Mutating a minibinder against a bacterial cupin domain

Our target is a bacterial (S)-ureidoglycine aminohydrolase cupin domain-containing protein, possibly just one domain of it: MTHFPGASERSFPSMEVEGCNAWLGDVAASDDPDKTIVSGFFRMEKSDKPLVYDYTYHEMKCIFAGGFTITDETGQSVEARPGDVFYFPAGSQITFETDDFGVGFFCGQRREGEG

Our starting point is a helical minibinder of 70 residues: SRMSARELRAAVRELRALVAEAAKKKGLSEQEAQQLFRRYFKQLMREYEAIRRAGRSLSGLKDFVDRLMQ

This is the structural model for those sequences.
Amino acid sequence: MTHFPGASERSFPSMEVEGCNAWLGDVAASDDPDKTIVSGFFRMEKSDKPLVYDYTYHEMKCIFAGGFTITDETGQSVEARPGDVFYFPAGSQITFETDDFGVGFFCGQRREGEG
Amino acid sequence: SRMSARELRAAVRELRALVAEAAKKKGLSEQEAQQLFRRYFKQLMREYEAIRRAGRSLSGLKDFVDRLMQ
Repeated sequence: MTHFPGASERSFPSMEVEGCNAWLGDVAASDDPDKTIVSGFFRMEKSDKPLVYDYTYHEMKCIFAGGFTITDETGQSVEARPGDVFYFPAGSQITFETDDFGVGFFCGQRREGEG
Repeated sequence: SRMSARELRAAVRELRALVAEAAKKKGLSEQEAQQLFRRYFKQLMREYEAIRRAGRSLSGLKDFVDRLMQ
């Protein structure tokens, strides 16, 4: 096993999305080339634009801190709080918004750096 | 070679728009169009990659999408 102490407290790189104060950092990846999973943290702060993300892979996300308004492509919208879990299927389009900040822990079926 | 993650997300956005346009012509709702896109996601991505890898025109992608909607 590998231990990543304090991983939630790291500074993560910007997602470089115009109008969005959003950061995404991979912490760990499995070494299985066929069914690779990647975990890490996503942070968003209050932004000028909602973050619209097109999932090309499957991801689970647990809200770790703060909160989000999360809306999918069918128009379903949830006020997400810490402890809530989401499944984002490949081919979904998800909109993330926050009034202050939000942090999610994710596990996505992708390669490292592809988020 | 392999598309970057940013290029791949742009491709998905383009494909979603093509499916939505085709679905609208058939009188389907926006929600129905999104459900069809999710259902055929793997096929759409395979075809997109094949067209780009071969250097072919994106007009062939429209034809493929129209055939899926028949």

The site on the target includes the strand residues V52 to Y55 and G91 to Q93, with loop residues M15, E16, T56, E73, A90, R111 and G113 to G115. Every structure and outcome we will see is computed, with each mutation's effect inferred from a predicted complex rather than measured.

At the start, the binder's first helix offers R13 and R16 to the target's acidic D54. From its second helix, R38 pairs with the target's E73, while F41 lies across T56, A90 and G91. We compare each mutant with the best design so far, which we call the reference. Mutations are always in the binder.

Mutant 1. The bottom line on R9L + R13K is poorer predicted binding. Both positions are in helix 1, where R9 only grazes the target around Y53 and E114, and R13 forms a salt bridge with D54. Leucine gives up the charge, while lysine keeps it on a shorter side chain with fewer hydrogen-bond donors. The mutant cannot be placed reliably on the target, so we have no new contacts to inspect.

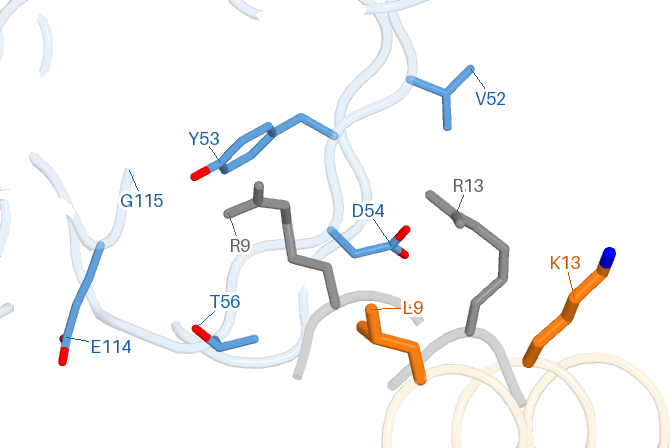
R9L + R13K, laid onto the earlier design's pose near target Y53, D54 and E114, with old side chains in gray, new ones in orange and target residues in blue, as in all the close-ups. These views use one predicted model apiece and draw its polar contacts as dashes; the text goes by what most predictions agree on, which may be fewer bonds.

Mutant 2. Next we evaluate L8S + R16H, and the result is predicted to be a looser binder than the reference. In helix 1, L8 brushes the target's T56, while R16 both pairs with D54 and hydrogen-bonds to the backbone of G91. Histidine is shorter and mostly neutral, so it probably cannot span those partners, and serine may weaken the helix. No dependable binding geometry emerges.

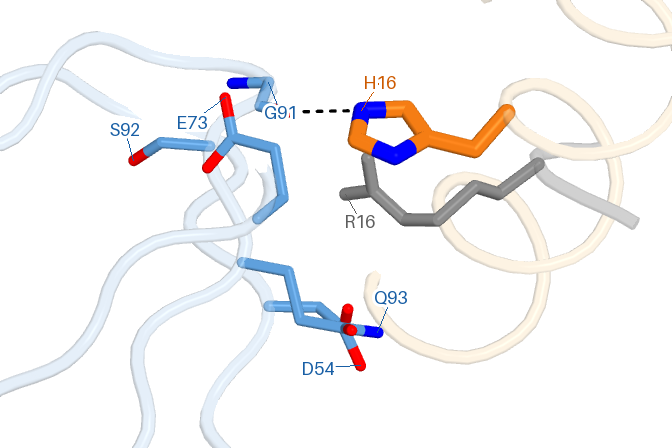
R16H, with target D54, E73 and G91 to Q93.

Mutant 3. It seems that R2H + R16E + F37M, placed in the reference, is unfavorable to predicted binding. R2, in the binder's opening loop, pairs with the target's E114 but also sits near the positive R111. F37, in helix 2, just reaches G91. The obvious suspect is R16E, which puts a negative charge where D54 had a positive partner. With three mutations and an uncertain pose, that remains an inference.

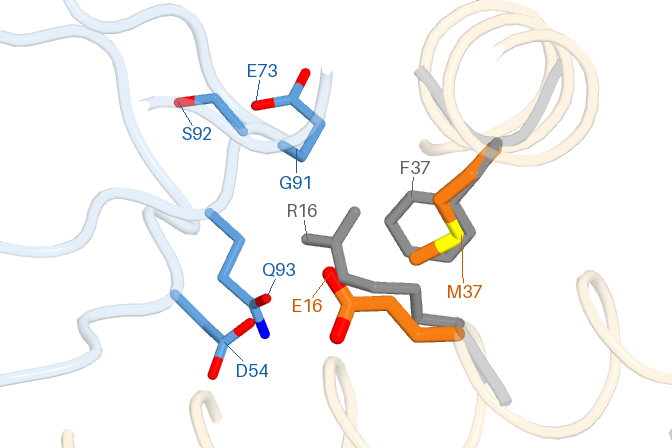
R16E + F37M, laid onto the earlier design's pose beside target D54, E73 and G91.

Mutant 4. For A5K + R13H, the predicted effect on binding is essentially nil, and we keep the reference. In helix 1, A5 rests against the target's E114, whereas the longer K5 hydrogen-bonds to the backbone of G115. Meanwhile, H13 gives up the salt bridge to D54 and finds no lasting partner. A gain may be offsetting a loss, or neither may matter much in this design.

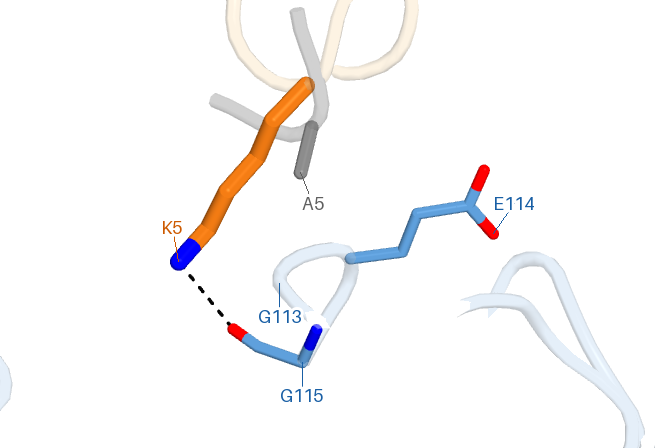
A5K, with target G113, E114 and G115.

Mutant 5. Here R13K + R38H lowers predicted binding. Each mutation replaces an arginine in a salt bridge, R13 with the target's D54 and R38 with its E73. Lysine could in principle keep its pairing, while histidine is less likely to. Disturbing an attachment on both helices may be too much, but the mutant's position is too uncertain for us to check.

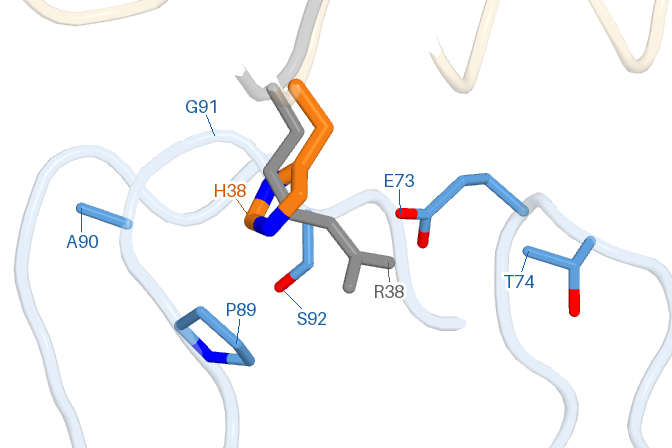
R38H, with target E73, T74 and P89 to S92.

Mutant 6. What R2N + K62A does, basically, is boost predicted binding, and by a large margin. Neutral N2 gives up the salt bridge with the target's E114, but also ends the close approach of like charges at R111. Position 62, in helix 3, has no stable contact before or after. Elsewhere, binder Q31 lets go of T74, and arginines along helix 1 gain hydrogen bonds to the target's backbone: R6 to M15, R9 to E114 and R13 to V52. Relieving the repulsion plausibly lets this helix settle, although we cannot separate the two mutations. Both go forward into the new reference.

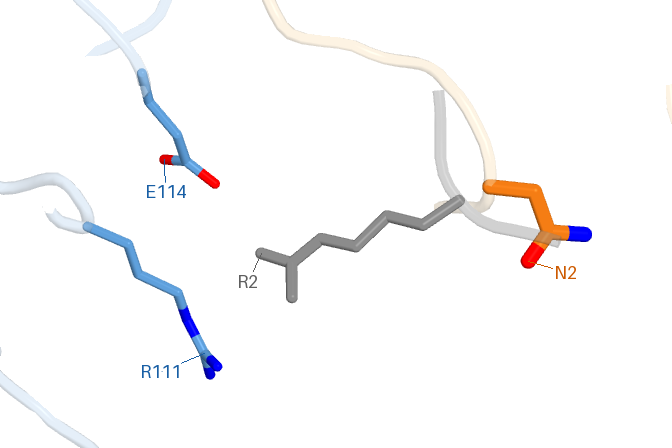
R2N, with target R111 and E114.

Mutant 7. The bottom line on R16L + F41S is much poorer predicted binding, with no trustworthy pose. Leucine cannot reproduce R16's salt bridge to the target's D54 or its hydrogen bond to G91. Serine removes the ring with which F41 covers T56, A90 and G91. Small residues like these leave a surface that a flat ring can lie against, so we probably lose polar and nonpolar anchors together.

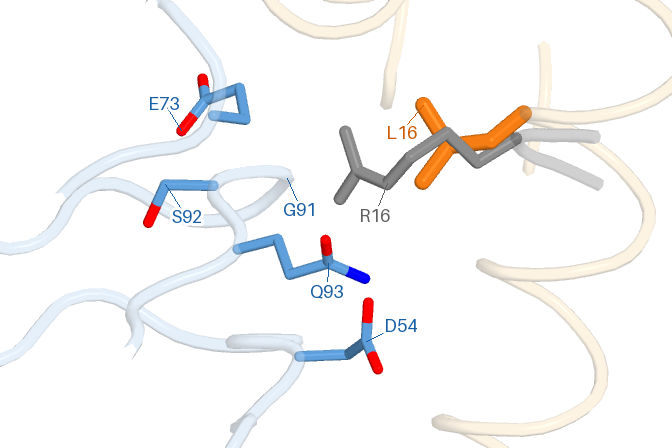
R16L, laid onto the earlier design's pose near target D54 and G91 to Q93.

Mutant 8. We now evaluate R9Q + F37R + F41H, which is modelled as a far looser binder than the reference. By now R9 is well engaged, lying against the target's Y53 and D54 and hydrogen-bonding to Y53 and the backbone of E114 and G115. Glutamine is shorter and uncharged. In helix 2, both phenylalanines that meet G91 become polar residues, which are likely harder to bury there. The prediction settles on no clear arrangement, and any of the three could be responsible.

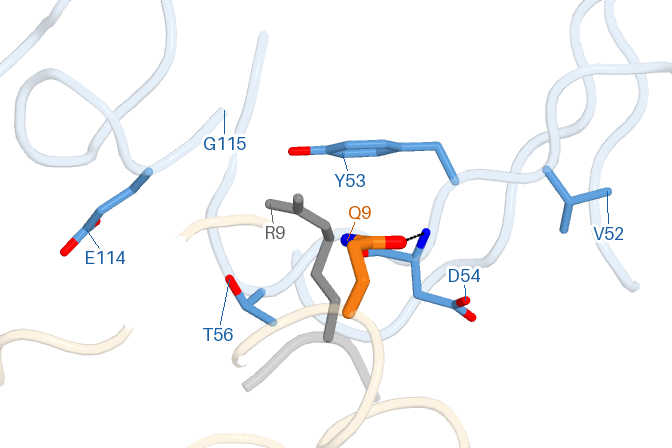
R9Q, with target V52 to D54, T56, E114 and G115.

Mutant 9. It seems that L8H + R16T + Q34H is strongly unfavorable to predicted binding. In the reference, L8 leans on the target's T56, and Q34, in helix 2, on E73. Threonine at 16 is too short to be expected to link D54 and G91, and its branched shape suits a helix poorly. That is a reasonable explanation, but without a credible pose we cannot clear either histidine.

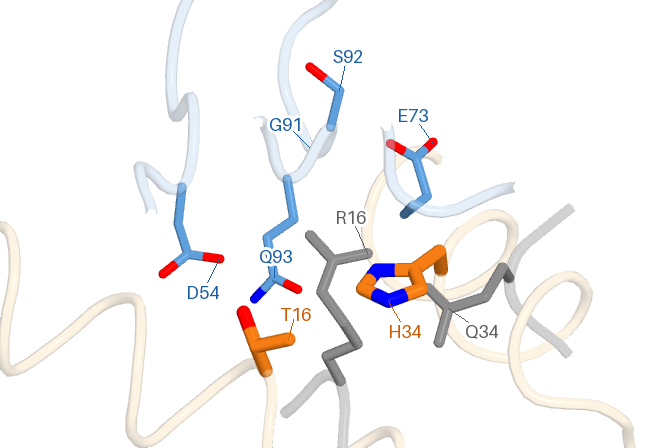
R16T + Q34H, with target D54, E73 and G91 to Q93.

Mutant 10. For L18A + Q34K + K42E, the predicted effect on binding is strongly favorable. Neither position 18 in helix 1 nor position 42 in helix 2 holds on to the target, before or after, and K34 loses the contact Q34 had with E73. The gains come elsewhere: binder N2 now meets G113, R16 lies along Q93, and M45 reaches T56. The mutations may adjust how the helices sit, but their own contacts do not explain the result. We carry all three forward as the new reference.

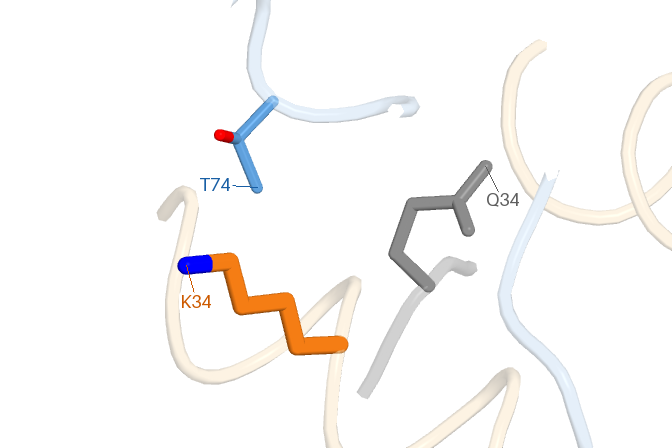
Q34K near target T74, with the old binder laid onto the new pose.

Mutant 11. Here A5T + R13L + F41Y lowers predicted binding. T5 still meets the target's E114, and Y41 covers T56, A90 and G91 as phenylalanine does. L13, however, loses both the salt bridge to D54 and the hydrogen bond to the backbone of V52. The binder shifts, bringing V12 against D54 and Q31 back to T74, while N2, R6 and L8 lose their contacts. The local changes point toward R13L, without isolating it.

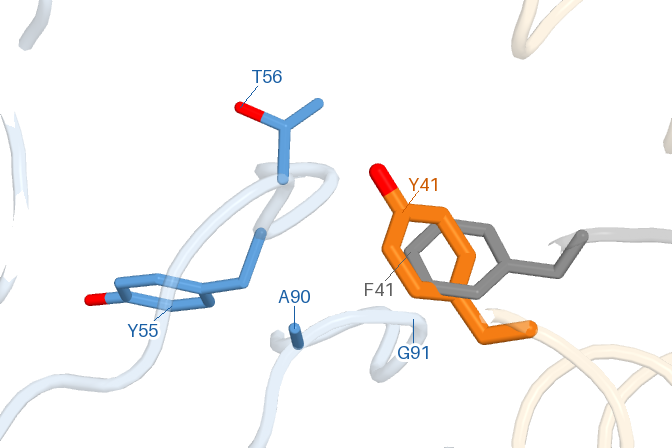
F41Y, with target Y55, T56, A90 and G91.

Mutant 12. What R6K + V12N + R52W does, basically, is sharply reduce predicted binding. K6 fails to keep R6's hydrogen bond to the target's M15 backbone. N12 presses against T56, which valine only skims. In helix 2, W52 loses R52's contact with R111, so removing a like-charge pair is evidently no guarantee of improvement. The binder moves, and new contacts from Q31 and K34 apparently do not repay the losses, which include R9's hydrogen bond to Y53.

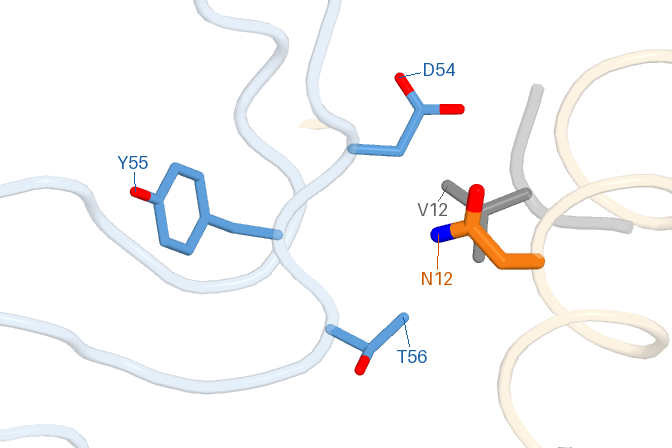
V12N, with target D54, Y55 and T56.

Mutant 13. The bottom line on R9K + Y48L is much poorer predicted binding. K9 keeps the hydrogen bonds to the target's Y53, E114 and G115, but no longer lies against D54. In helix 2, L48 loses tyrosine's faint contact with R111 and E114. Binder R52 gains a salt bridge to E114, while N2 and R6 release G113 and M15. Arginine's broad, flat tip may seat helix 1 better than lysine can, though these modest changes only partly explain so large a drop.

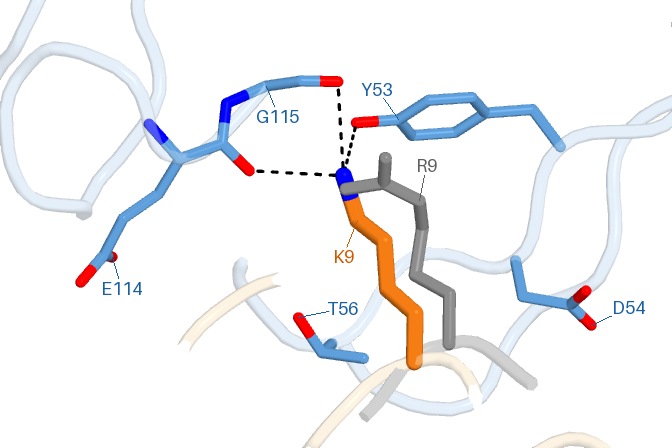
R9K, with target Y53, D54, T56, E114 and G115.

Mutant 14. With R13N + R16K under evaluation, we get a far looser predicted binder than the reference, and no reliable placement. Both arginines that pair with the target's D54 are replaced at once. Each also reaches a backbone, R13 at V52 and R16 at G91. Asparagine lacks the length and charge, and lysine has a single amino group to share between partners. Keeping one positive charge here appears insufficient.

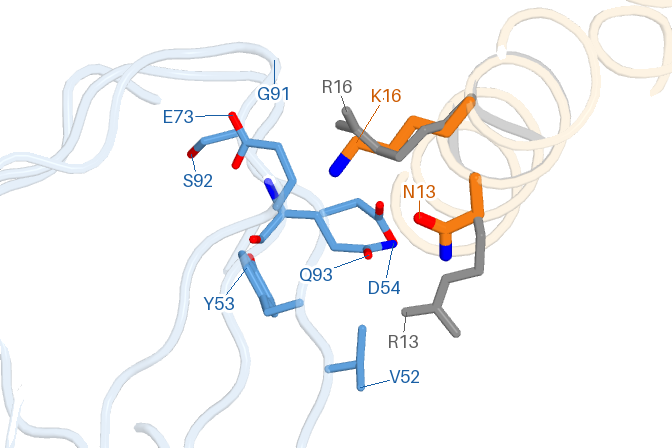
R13N + R16K, laid onto the earlier design's pose near target V52, D54 and G91.

Mutant 15. It seems that R13V + R52A is unfavorable to predicted binding. V13 still touches the target's D54, but cannot form the salt bridge or the hydrogen bond to V52. A52 no longer reaches R111, and the binder's E49 loses its salt bridge to that residue too. So R52 may help organize this edge of the interface despite its charge, although the change at 13 could account for the decline.

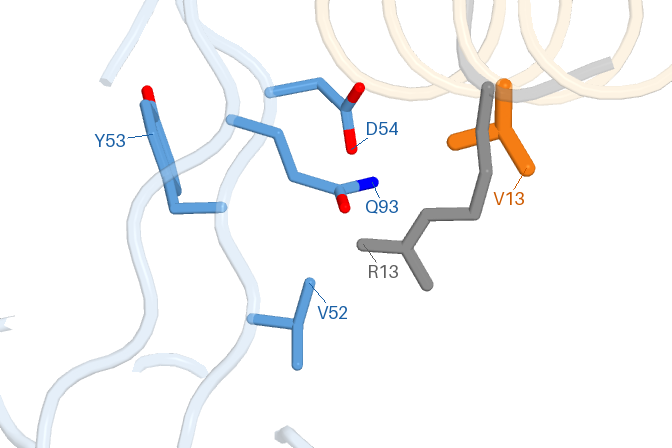
R13V, with target V52, Y53, D54 and Q93.

Mutant 16. For L8T + V12Y + R16N, the predicted effect on binding is strongly unfavorable. T8 stays against the target's T56. The large Y12 spreads over D54, T56 and G91 and hydrogen-bonds to the backbone of G91 and S92, while N16 loses all of arginine's contacts. The binder shifts, gaining contacts through Q31 and K34 but losing the hydrogen bonds from R6 to M15 and R9 to Y53. Tyrosine seems to take over some of R16's territory without preserving the overall fit.

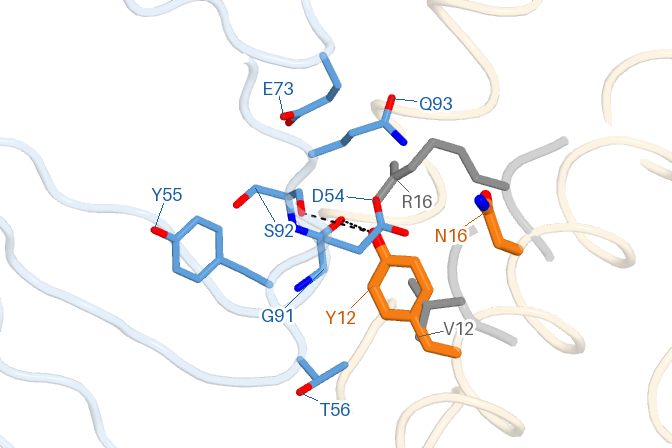
V12Y + R16N, with target D54 to T56 and G91 to Q93.

Mutant 17. Here V12S + R13Y + F41L greatly lowers predicted binding. S12 gains a hydrogen bond to the target's D54, but Y13 merely rests on that residue, without the salt bridge or the bond to V52. L41 keeps T56 and A90 and loses G91. Binder Y48 engages E114, yet N2, R6 and R9 give up links to G113, M15 and Y53. Neutral contacts at D54 seem a poor substitute for arginine, though the smaller side chain at 41 may contribute.

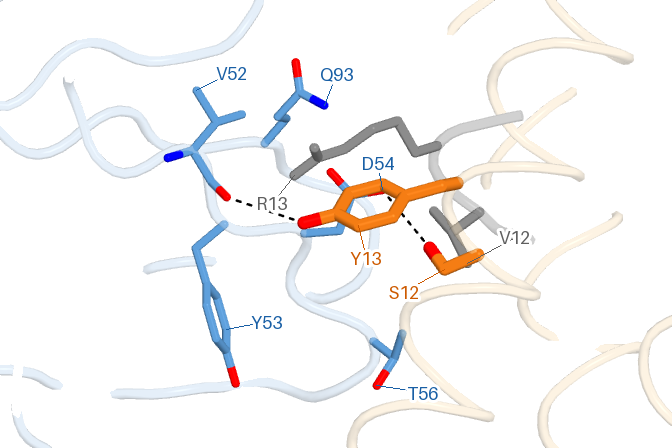
V12S + R13Y, with target V52 to D54, T56 and Q93.

The best design overall is therefore mutant 10, which carries R2N + L18A + Q34K + K42E + K62A. It has a confidently modelled interface and is predicted to bind far better than the start: SNMSARELRAAVRELRAAVAEAAKKKGLSEQEAKQLFRRYFEQLMREYEAIRRAGRSLSGLADFVDRLMQ

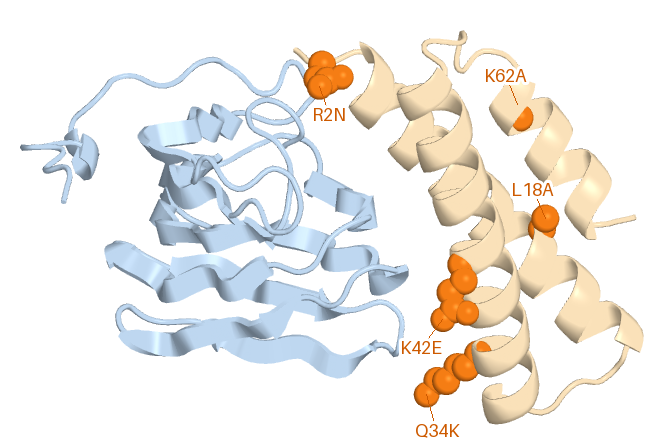
The final complex, with the target in pale blue, the binder in pale orange and side chains that differ from the start as orange spheres.

So what does this target want? The predictions favor a row of arginines on the binder's first helix, long enough to combine side-chain contacts with hydrogen bonds to the target's backbone. R6 reaches M15, R9 links Y53 to E114 and G115, and R13 and R16 flank D54 while reaching V52 and G91. Every mutant that replaces R9 or R16 fares worse, and R13 is replaced without a net cost only once, alongside A5K in the starting design.

Beside that row, the predictions favor nonpolar cover: aromatic F37 and F41 over the target's G91 and its neighbors, with L8 and M45 against T56. At the target's R111, they favor a neutral binder residue at position 2, with E49 and R52 left in place.

They argue against trading the interface arginines for lysine or shorter residues, shrinking F41 or making it strongly polar, and accepting new local contacts that unseat helix 1. Because the mutations always come in groups, these preferences are inferences from the overall pattern, and whether any of these designs really binds remains unknown.